Fitting a minibinder to an Escherichia coli DUF4145 protein

This site on the Escherichia coli DUF4145 domain-containing protein mixes oily helical side chains with charged glutamates, lysines and arginines. A binder must cover nonpolar surface without stranding polar groups away from water.

Target sequence: MTPPHYPEKIRAVFTELQEDVRSGRTAPRIIVGCRSVLEVALRALGYEKGNLLSRIELARQDGILTESMRNWAHRIRMEGNEAVHELEASGEQAKEFVAFLRLFLEVAFVLPERIKEQQQ

Starting minibinder, 69 residues: VRPRFFEGSSPKDRRAYFRFFDSEDLEKLIKESASGSRESVRRLLEEIGAGSPFAALLARLVIDFLRRI

Predicted complex (target, then binder):
């Protein structure tokens, strides 16, 4: 079940990713899906122009991403590019990418609403 | 649809956000979550949350996240 606080497009794409993991899709497929979730999330945050590399860098410069989050986002970008051509992507890596994306989505889209609720 | 937190957030809130997601804490959260080691992640989040009211709120949010997974 996808948390209800995500923007609709993010909810749809992340729900598909979670179903792919649940149904036992291969790691390359899951990693390609992770790239898609990252792209949709960055678009929802206002980073919709340019290539994915430049959009991640802009989000880092604006302070939306920390250095560690930037590094994980670039790993998803690079591995997503390679996953199309390789059948031997790591299942552990795919799980790590999904875990990072879930945490990022919660903090980016859920935490601000929780903070507002606590202050009112 | 952009989150209002980032559009209207204060420098203080952004610094707290940045500090919480510093490299080692984030790496531990990801690795433990991916491996299913919920107890270790919970302990780490409780330690982080003891540092401020904002850190406590963020830690509580992430702990709730772990219960769903």
């Amino acid at each position: 079940m996808t948390p209800p606080h995500y923007p609709e497009k993010i909810r749809a794409v992340f729900t598909e990713l979670q179903e792919d993991v649940r149904s036992g899709r291969t790691a390359p497929r899951i990693i390609v899906g992770c790239r898609s979730v990252l792209e949709v999330a960055l678009r929802a945050l206002g980073y919709e122009k340019g290539n994915l590399l430049s959009r991640i860098e802009l989000a880092r410069q604006d302070g939306i991403l920390t250095e560690s989050m930037r590094n994980w986002a670039h790993r998803i970008r690079m591995e997503g590019n390679e996953a199309v051509h390789e059948l031997e992507a790591s299942g552990e890596q795919a799980k790590e990418f999904v875990a990072f994306l879930r945490l990022f989505l919660e903090v980016a889209f859920v935490l601000p609403e929780r903070i507002k609720e606590q202050q009112q | 649809v952009r989150p209002r937190f980032f559009e209207g957030s204060s420098p203080k809130d952004r610094r707290a956000y940045f500090r919480f997601f510093d490299s080692e804490d984030l790496e531990k959260l990801i690795k433990e979550s991916a491996s299913g080691s919920r107890e270790s992640v919970r302990r780490l989040l409780e330690e982080i949350g003891a540092g401020s009211p904002f850190a406590a709120l963020l830690a509580r949010l992430v702990i709730d996240f772990l219960r769903r997974i």

Every structure and outcome here comes from computer prediction, and none has been measured in the laboratory. Each variant is built on and compared with the baseline, the best design so far, and only favored swaps carry forward. Swapped residues belong to the binder, and the partners they touch belong to the target.

What happens with glutamine in place of Leu26, which rests against Ser68 and Met69?

Prediction: The calculation disfavors it and finds no reliable pose. A polar amide probably suits the surface of target Met69 less well than leucine does.

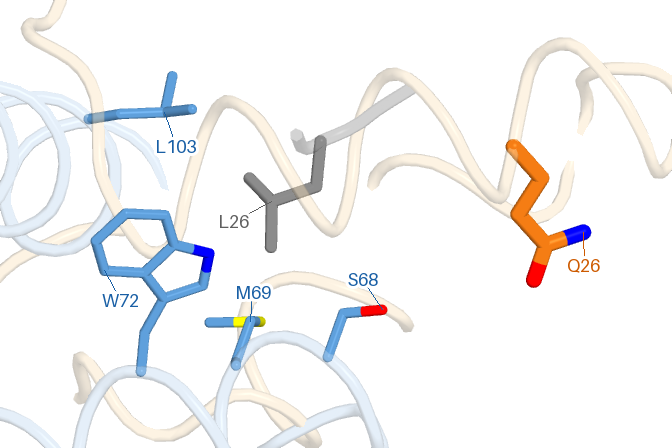
Glutamine in place of Leu26, overlaid on the baseline pose near target Ser68 and Met69, with the old side chain gray, the new orange and target residues blue. In every panel, a dashed line is a polar contact in that particular model; the discussion ignores those that don't recur across predictions.

What about leucine in place of Phe21 and aspartate in place of Glu27? Phe21 touches Thr66, Met69, Leu103 and Val107, while Glu27 lies against Trp72 and hydrogen-bonds to it.

Prediction: The result is about even. Leu21 keeps a backbone hydrogen bond to Thr66 but loses Leu103, and Asp27 retains only the hydrogen bond. Binder Leu26 now meets Leu103, perhaps compensating.

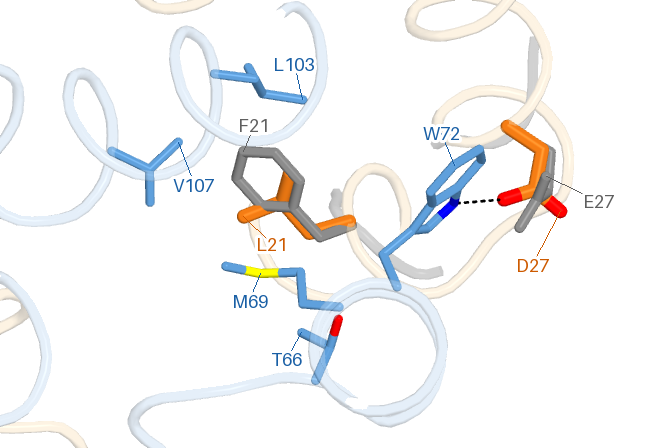
Leucine in place of Phe21 and aspartate in place of Glu27, near target Thr66, Met69 and Trp72.

How do leucine in place of Phe5 and methionine in place of Leu29 fare? Phe5 contacts Pro112 and Ile115, and Leu29 grazes Leu103.

Prediction: The calculation has no preference. Leu5 trades Ile115 for Ile64, and Met29 settles against Leu103, so nonpolar contact seems mostly redistributed.

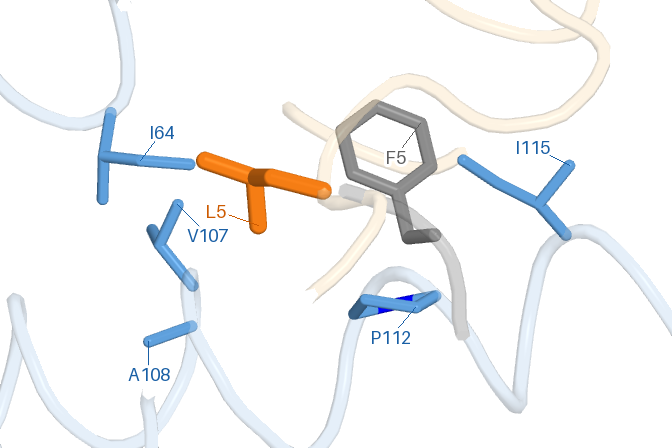
Leucine in place of Phe5, near target Ile64, Pro112 and Ile115.

What follows from valine in place of Leu61 and leucine in place of Val62, which touch Leu111 and Leu103 respectively?

Prediction: The pair is favored and enters the baseline. Val61 meets Val110 and Arg114, Leu62 adds Glu106, and binder Asp64 forms a salt bridge with target Arg114, though some contacts elsewhere loosen. Shifting bulk along this helix may seat it better.

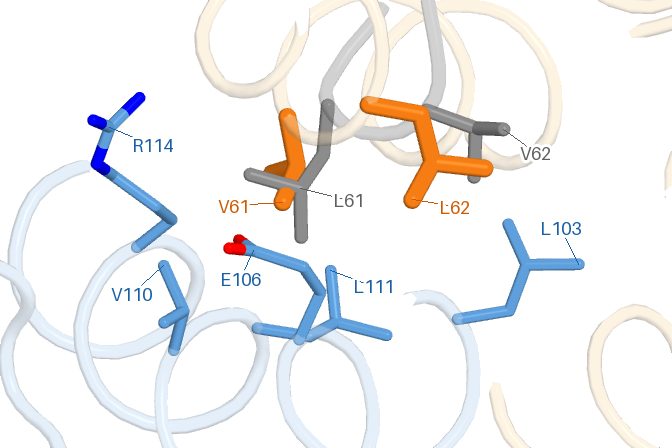
Valine in place of Leu61 and leucine in place of Val62, near target Leu103, Val110 and Arg114.

What about leucine in place of Ser9 and lysine in place of Phe65? Ser9 brushes Ile115 and Gln119, and Phe65 leans on Arg102 and Glu106.

Prediction: Little changes overall. Leu9 fits against Ile115, while Lys65 keeps Glu106 but loses Arg102. Gain and loss may cancel.

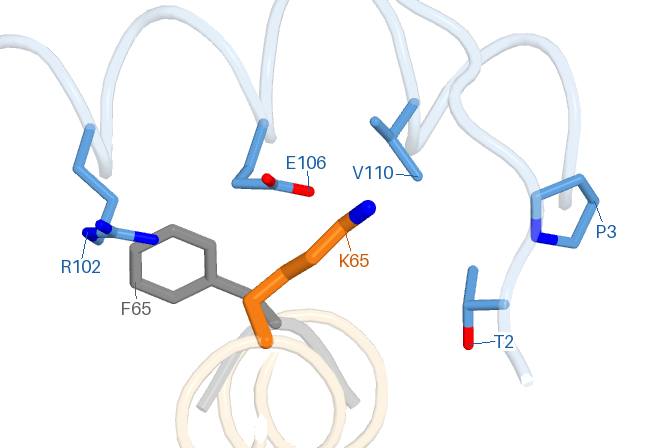
Lysine in place of Phe65, near target Arg102 and Glu106.

How does methionine fare in place of Leu26, which now only skims Ser68, Met69 and Leu103?

Prediction: It is neither favored nor disfavored. Met26 reaches Ser68 and Trp72. Given the glutamine result, nonpolar character may matter more here than exact shape.

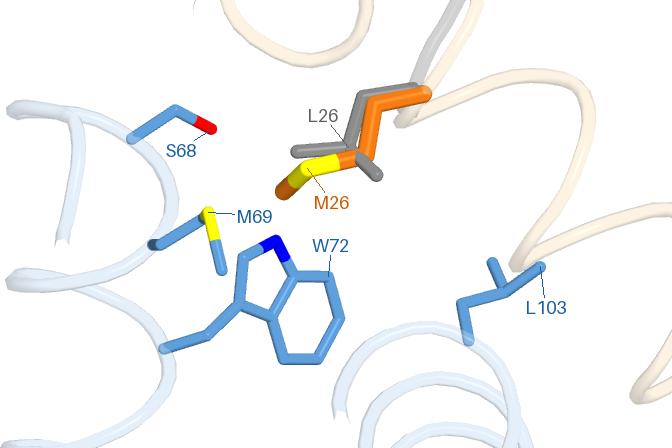
Methionine in place of Leu26, near target Ser68 and Trp72.

What happens with valine in place of Phe21 and arginine in place of Leu58? Phe21 covers Thr66, Met69 and Val107, while Leu58 lightly contacts Val107 and Leu111.

Prediction: This variant is disfavored, and its placement is uncertain. Valine may leave a gap, or arginine may bring charge into oily surroundings.

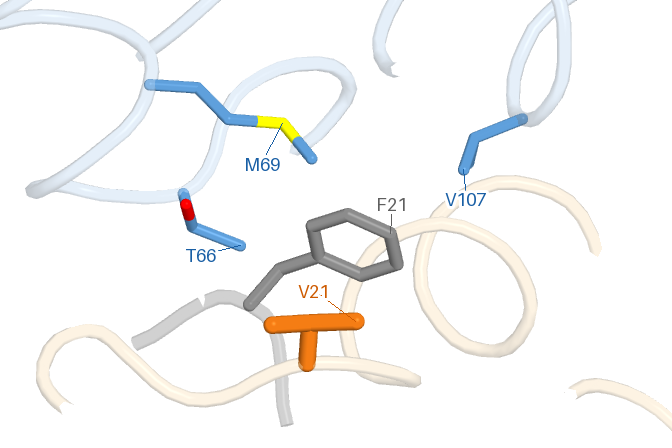
Valine in place of Phe21, near target Thr66, Met69 and Val107.

And methionine in place of Phe21, on that same patch, with phenylalanine in place of Arg68, which has no steady partner?

Prediction: The calculation strongly disfavors them, leaving no dependable contacts to explain why. An earlier variant tolerates leucine at 21, so losing the ring is probably not the whole cause.

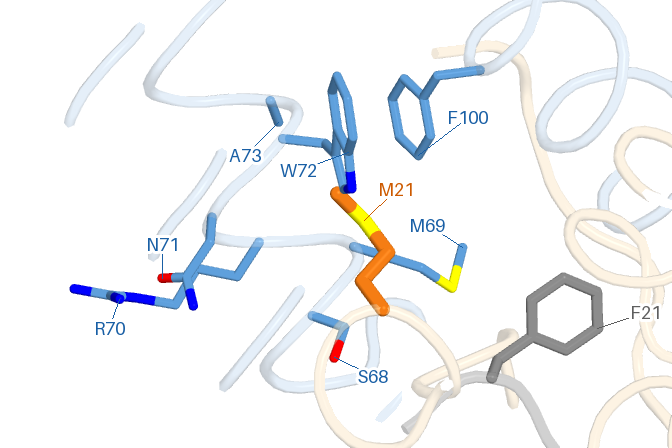
Methionine in place of Phe21, overlaid on the baseline pose, with target Met69, Trp72 and Phe100.

What comes of methionine in place of Phe18, which touches Thr66, and phenylalanine in place of Leu57, which touches Leu111 and Ile115?

Prediction: The variant roughly ties the baseline. Met18 keeps Thr66, and Phe57 lies against Arg114, Ile115 and Gln118. Both positions appear to accept another sizable nonpolar group.

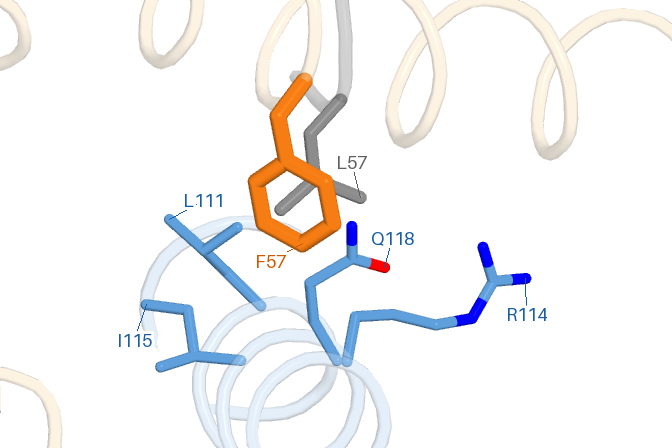
Phenylalanine in place of Leu57, near target Arg114, Ile115 and Gln118.

What about asparagine in place of Ile30, which sits against Trp72, Glu96 and Phe100?

Prediction: This swap alone is strongly disfavored, and no trustworthy pose emerges. An amide beside those aromatic rings probably gives up water without finding replacement hydrogen bonds.

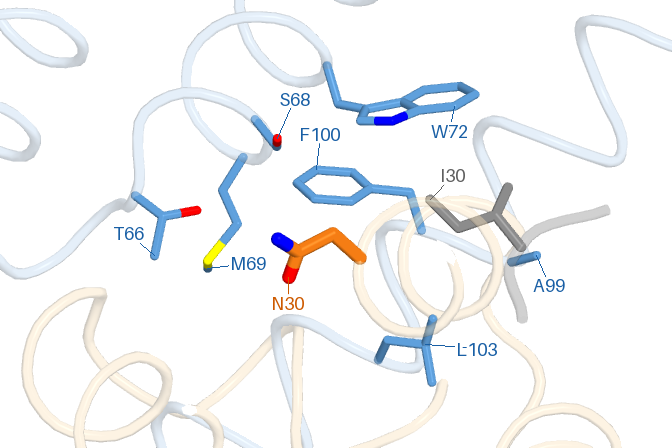
Asparagine in place of Ile30, overlaid on the baseline pose near target Trp72 and Phe100.

How do lysine in place of Glu27 and aspartate in place of Leu57 fare? Glu27 hydrogen-bonds to Trp72, and Leu57 covers Leu111 and Ile115.

Prediction: They are disfavored by a wide margin, with no clear docking arrangement. Lysine cannot accept a hydrogen bond from tryptophan, and aspartate puts charge by an oily patch, so either could be responsible.

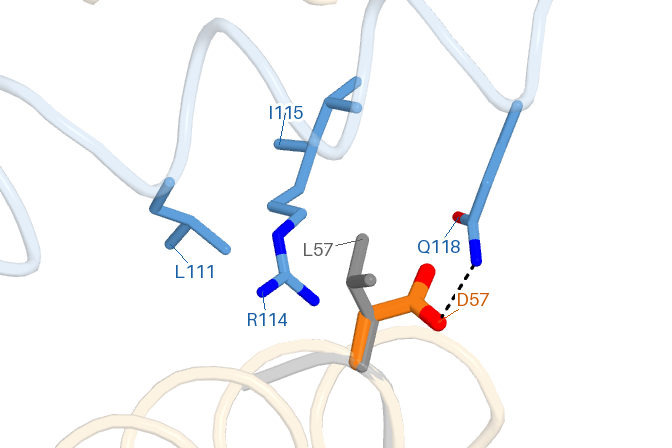
Aspartate in place of Leu57, near target Leu111 and Ile115.

What follows from glutamate in place of Asp22 and glutamine in place of Arg68? Asp22 touches Thr66 and hydrogen-bonds to the side chain and backbone of Ser68, while Arg68 lacks a regular contact.

Prediction: The calculation is indifferent. Glu22 keeps Thr66 but loses the hydrogen bonds, and Gln68 grazes Thr2. Those bonds may contribute little overall.

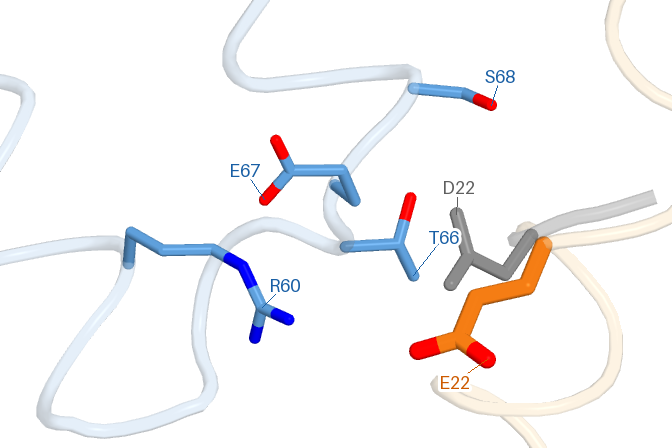
Glutamate in place of Asp22, near target Thr66 and Ser68.

What about valine in place of Asp22, beside Thr66 and Ser68, with histidine in place of Ser33, which just reaches Ala99?

Prediction: The combination is disfavored and cannot be placed confidently. Branched valine may suit its helix poorly, or histidine may crowd target Ala99.

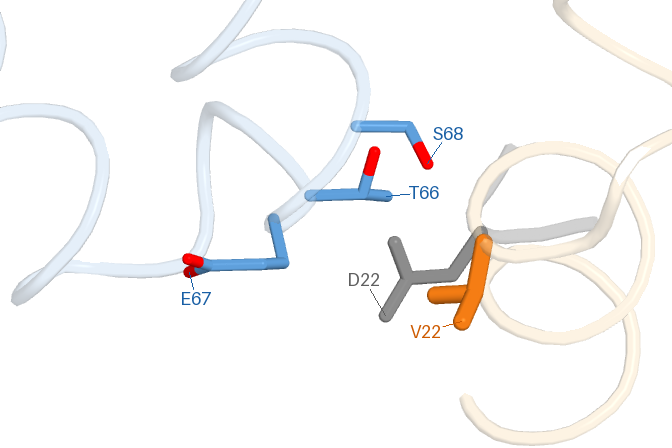
Valine in place of Asp22, near target Thr66, Glu67 and Ser68.

What happens with histidine in place of Gly8 and phenylalanine in place of Ser9? In this loop, the Gly8 backbone hydrogen-bonds to Gln119, and Ser9 skims Ile115 and Gln119.

Prediction: The calculation favors the pair, and both carry forward. His8 keeps the backbone bond, adds a side-chain bond to Gln119 and touches Lys116, while Phe9 covers Pro112 and Ile115. Larger side chains plausibly let the loop engage underused surface.

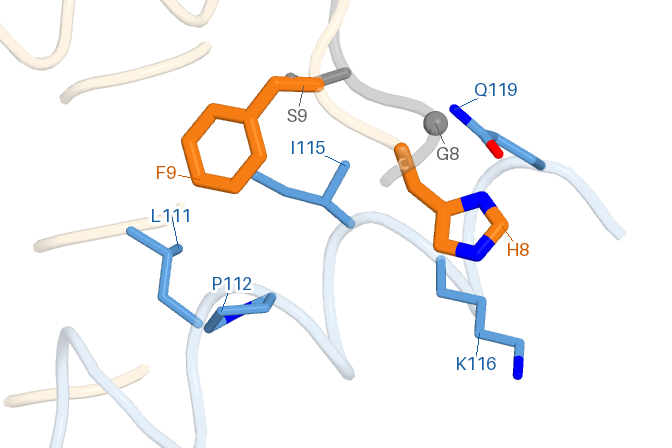
Histidine in place of Gly8 and phenylalanine in place of Ser9, near target Pro112, Ile115 and Gln119.

How does alanine fare in place of Asp22, which now hydrogen-bonds to Ser68 and the backbone of Glu67?

Prediction: Alanine is favored and joins the baseline. It merely brushes Thr66, so contacts do not explain the gain. Alanine may steady the helix or avoid the cost of partly burying a charge.

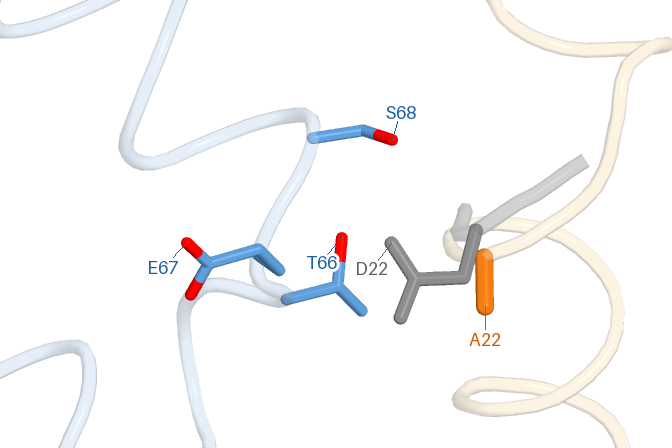
Alanine in place of Asp22, near target Thr66, Glu67 and Ser68.

What comes of serine in place of Ala22, which brushes Thr66, and isoleucine in place of Val61, which touches Val110, Leu111 and Arg114?

Prediction: Together they are favored and kept. Ser22 only grazes Thr66 and Ser68, while Ile61 retains valine's partners and adds Glu106. Fuller packing is a plausible reason, though neither swap is tested alone.

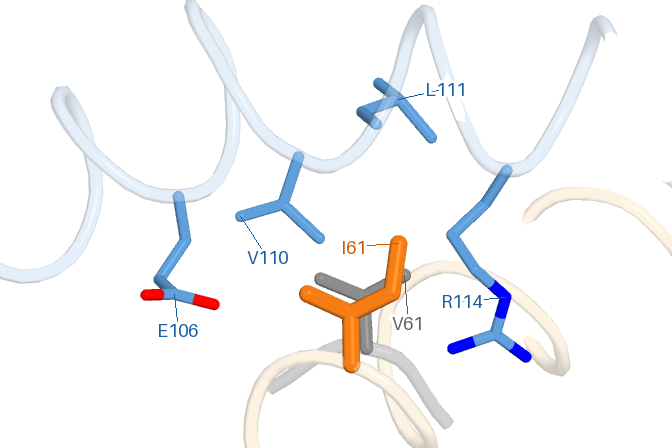
Isoleucine in place of Val61, near target Glu106, Val110, Leu111 and Arg114.

This variant is the best overall, and the calculation strongly favors it over the start, with a confidently predicted interface. Its new residues are His8, Phe9, Ser22, Ile61 and Leu62.

Final sequence: VRPRFFEHFSPKDRRAYFRFFSSEDLEKLIKESASGSRESVRRLLEEIGAGSPFAALLARILIDFLRRI

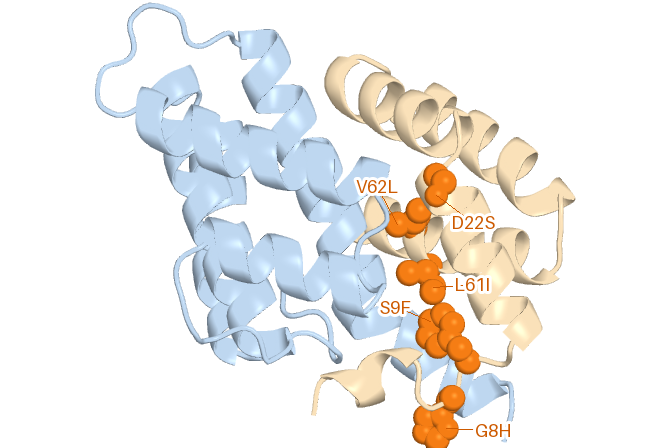
The whole final complex, with the target pale blue, the binder pale orange and side chains that differ from the start as orange spheres.

The predictions favor broad nonpolar coverage of this target. Binder Phe5 and Phe9 surround target Pro112, binder Phe21 covers target Met69 and Val107, and binder Ile30 meets target Trp72 and Phe100. Hydrophobic side chains at binder positions 57, 61 and 62 follow the target helix from Leu103 to Arg114. Polar contacts accompany this packing, with an acid at binder position 27 hydrogen-bonding to target Trp72 and binder Lys31 pairing with target Glu96.

On the binder, the calculation also prefers histidine and phenylalanine together at 8 and 9, and a small, uncharged residue at 22. It argues against polar amides at 26 and especially 30. Charge at 57 or 58, lysine at 27, and valine or methionine at 21 deserve caution too, although that evidence comes only from paired swaps.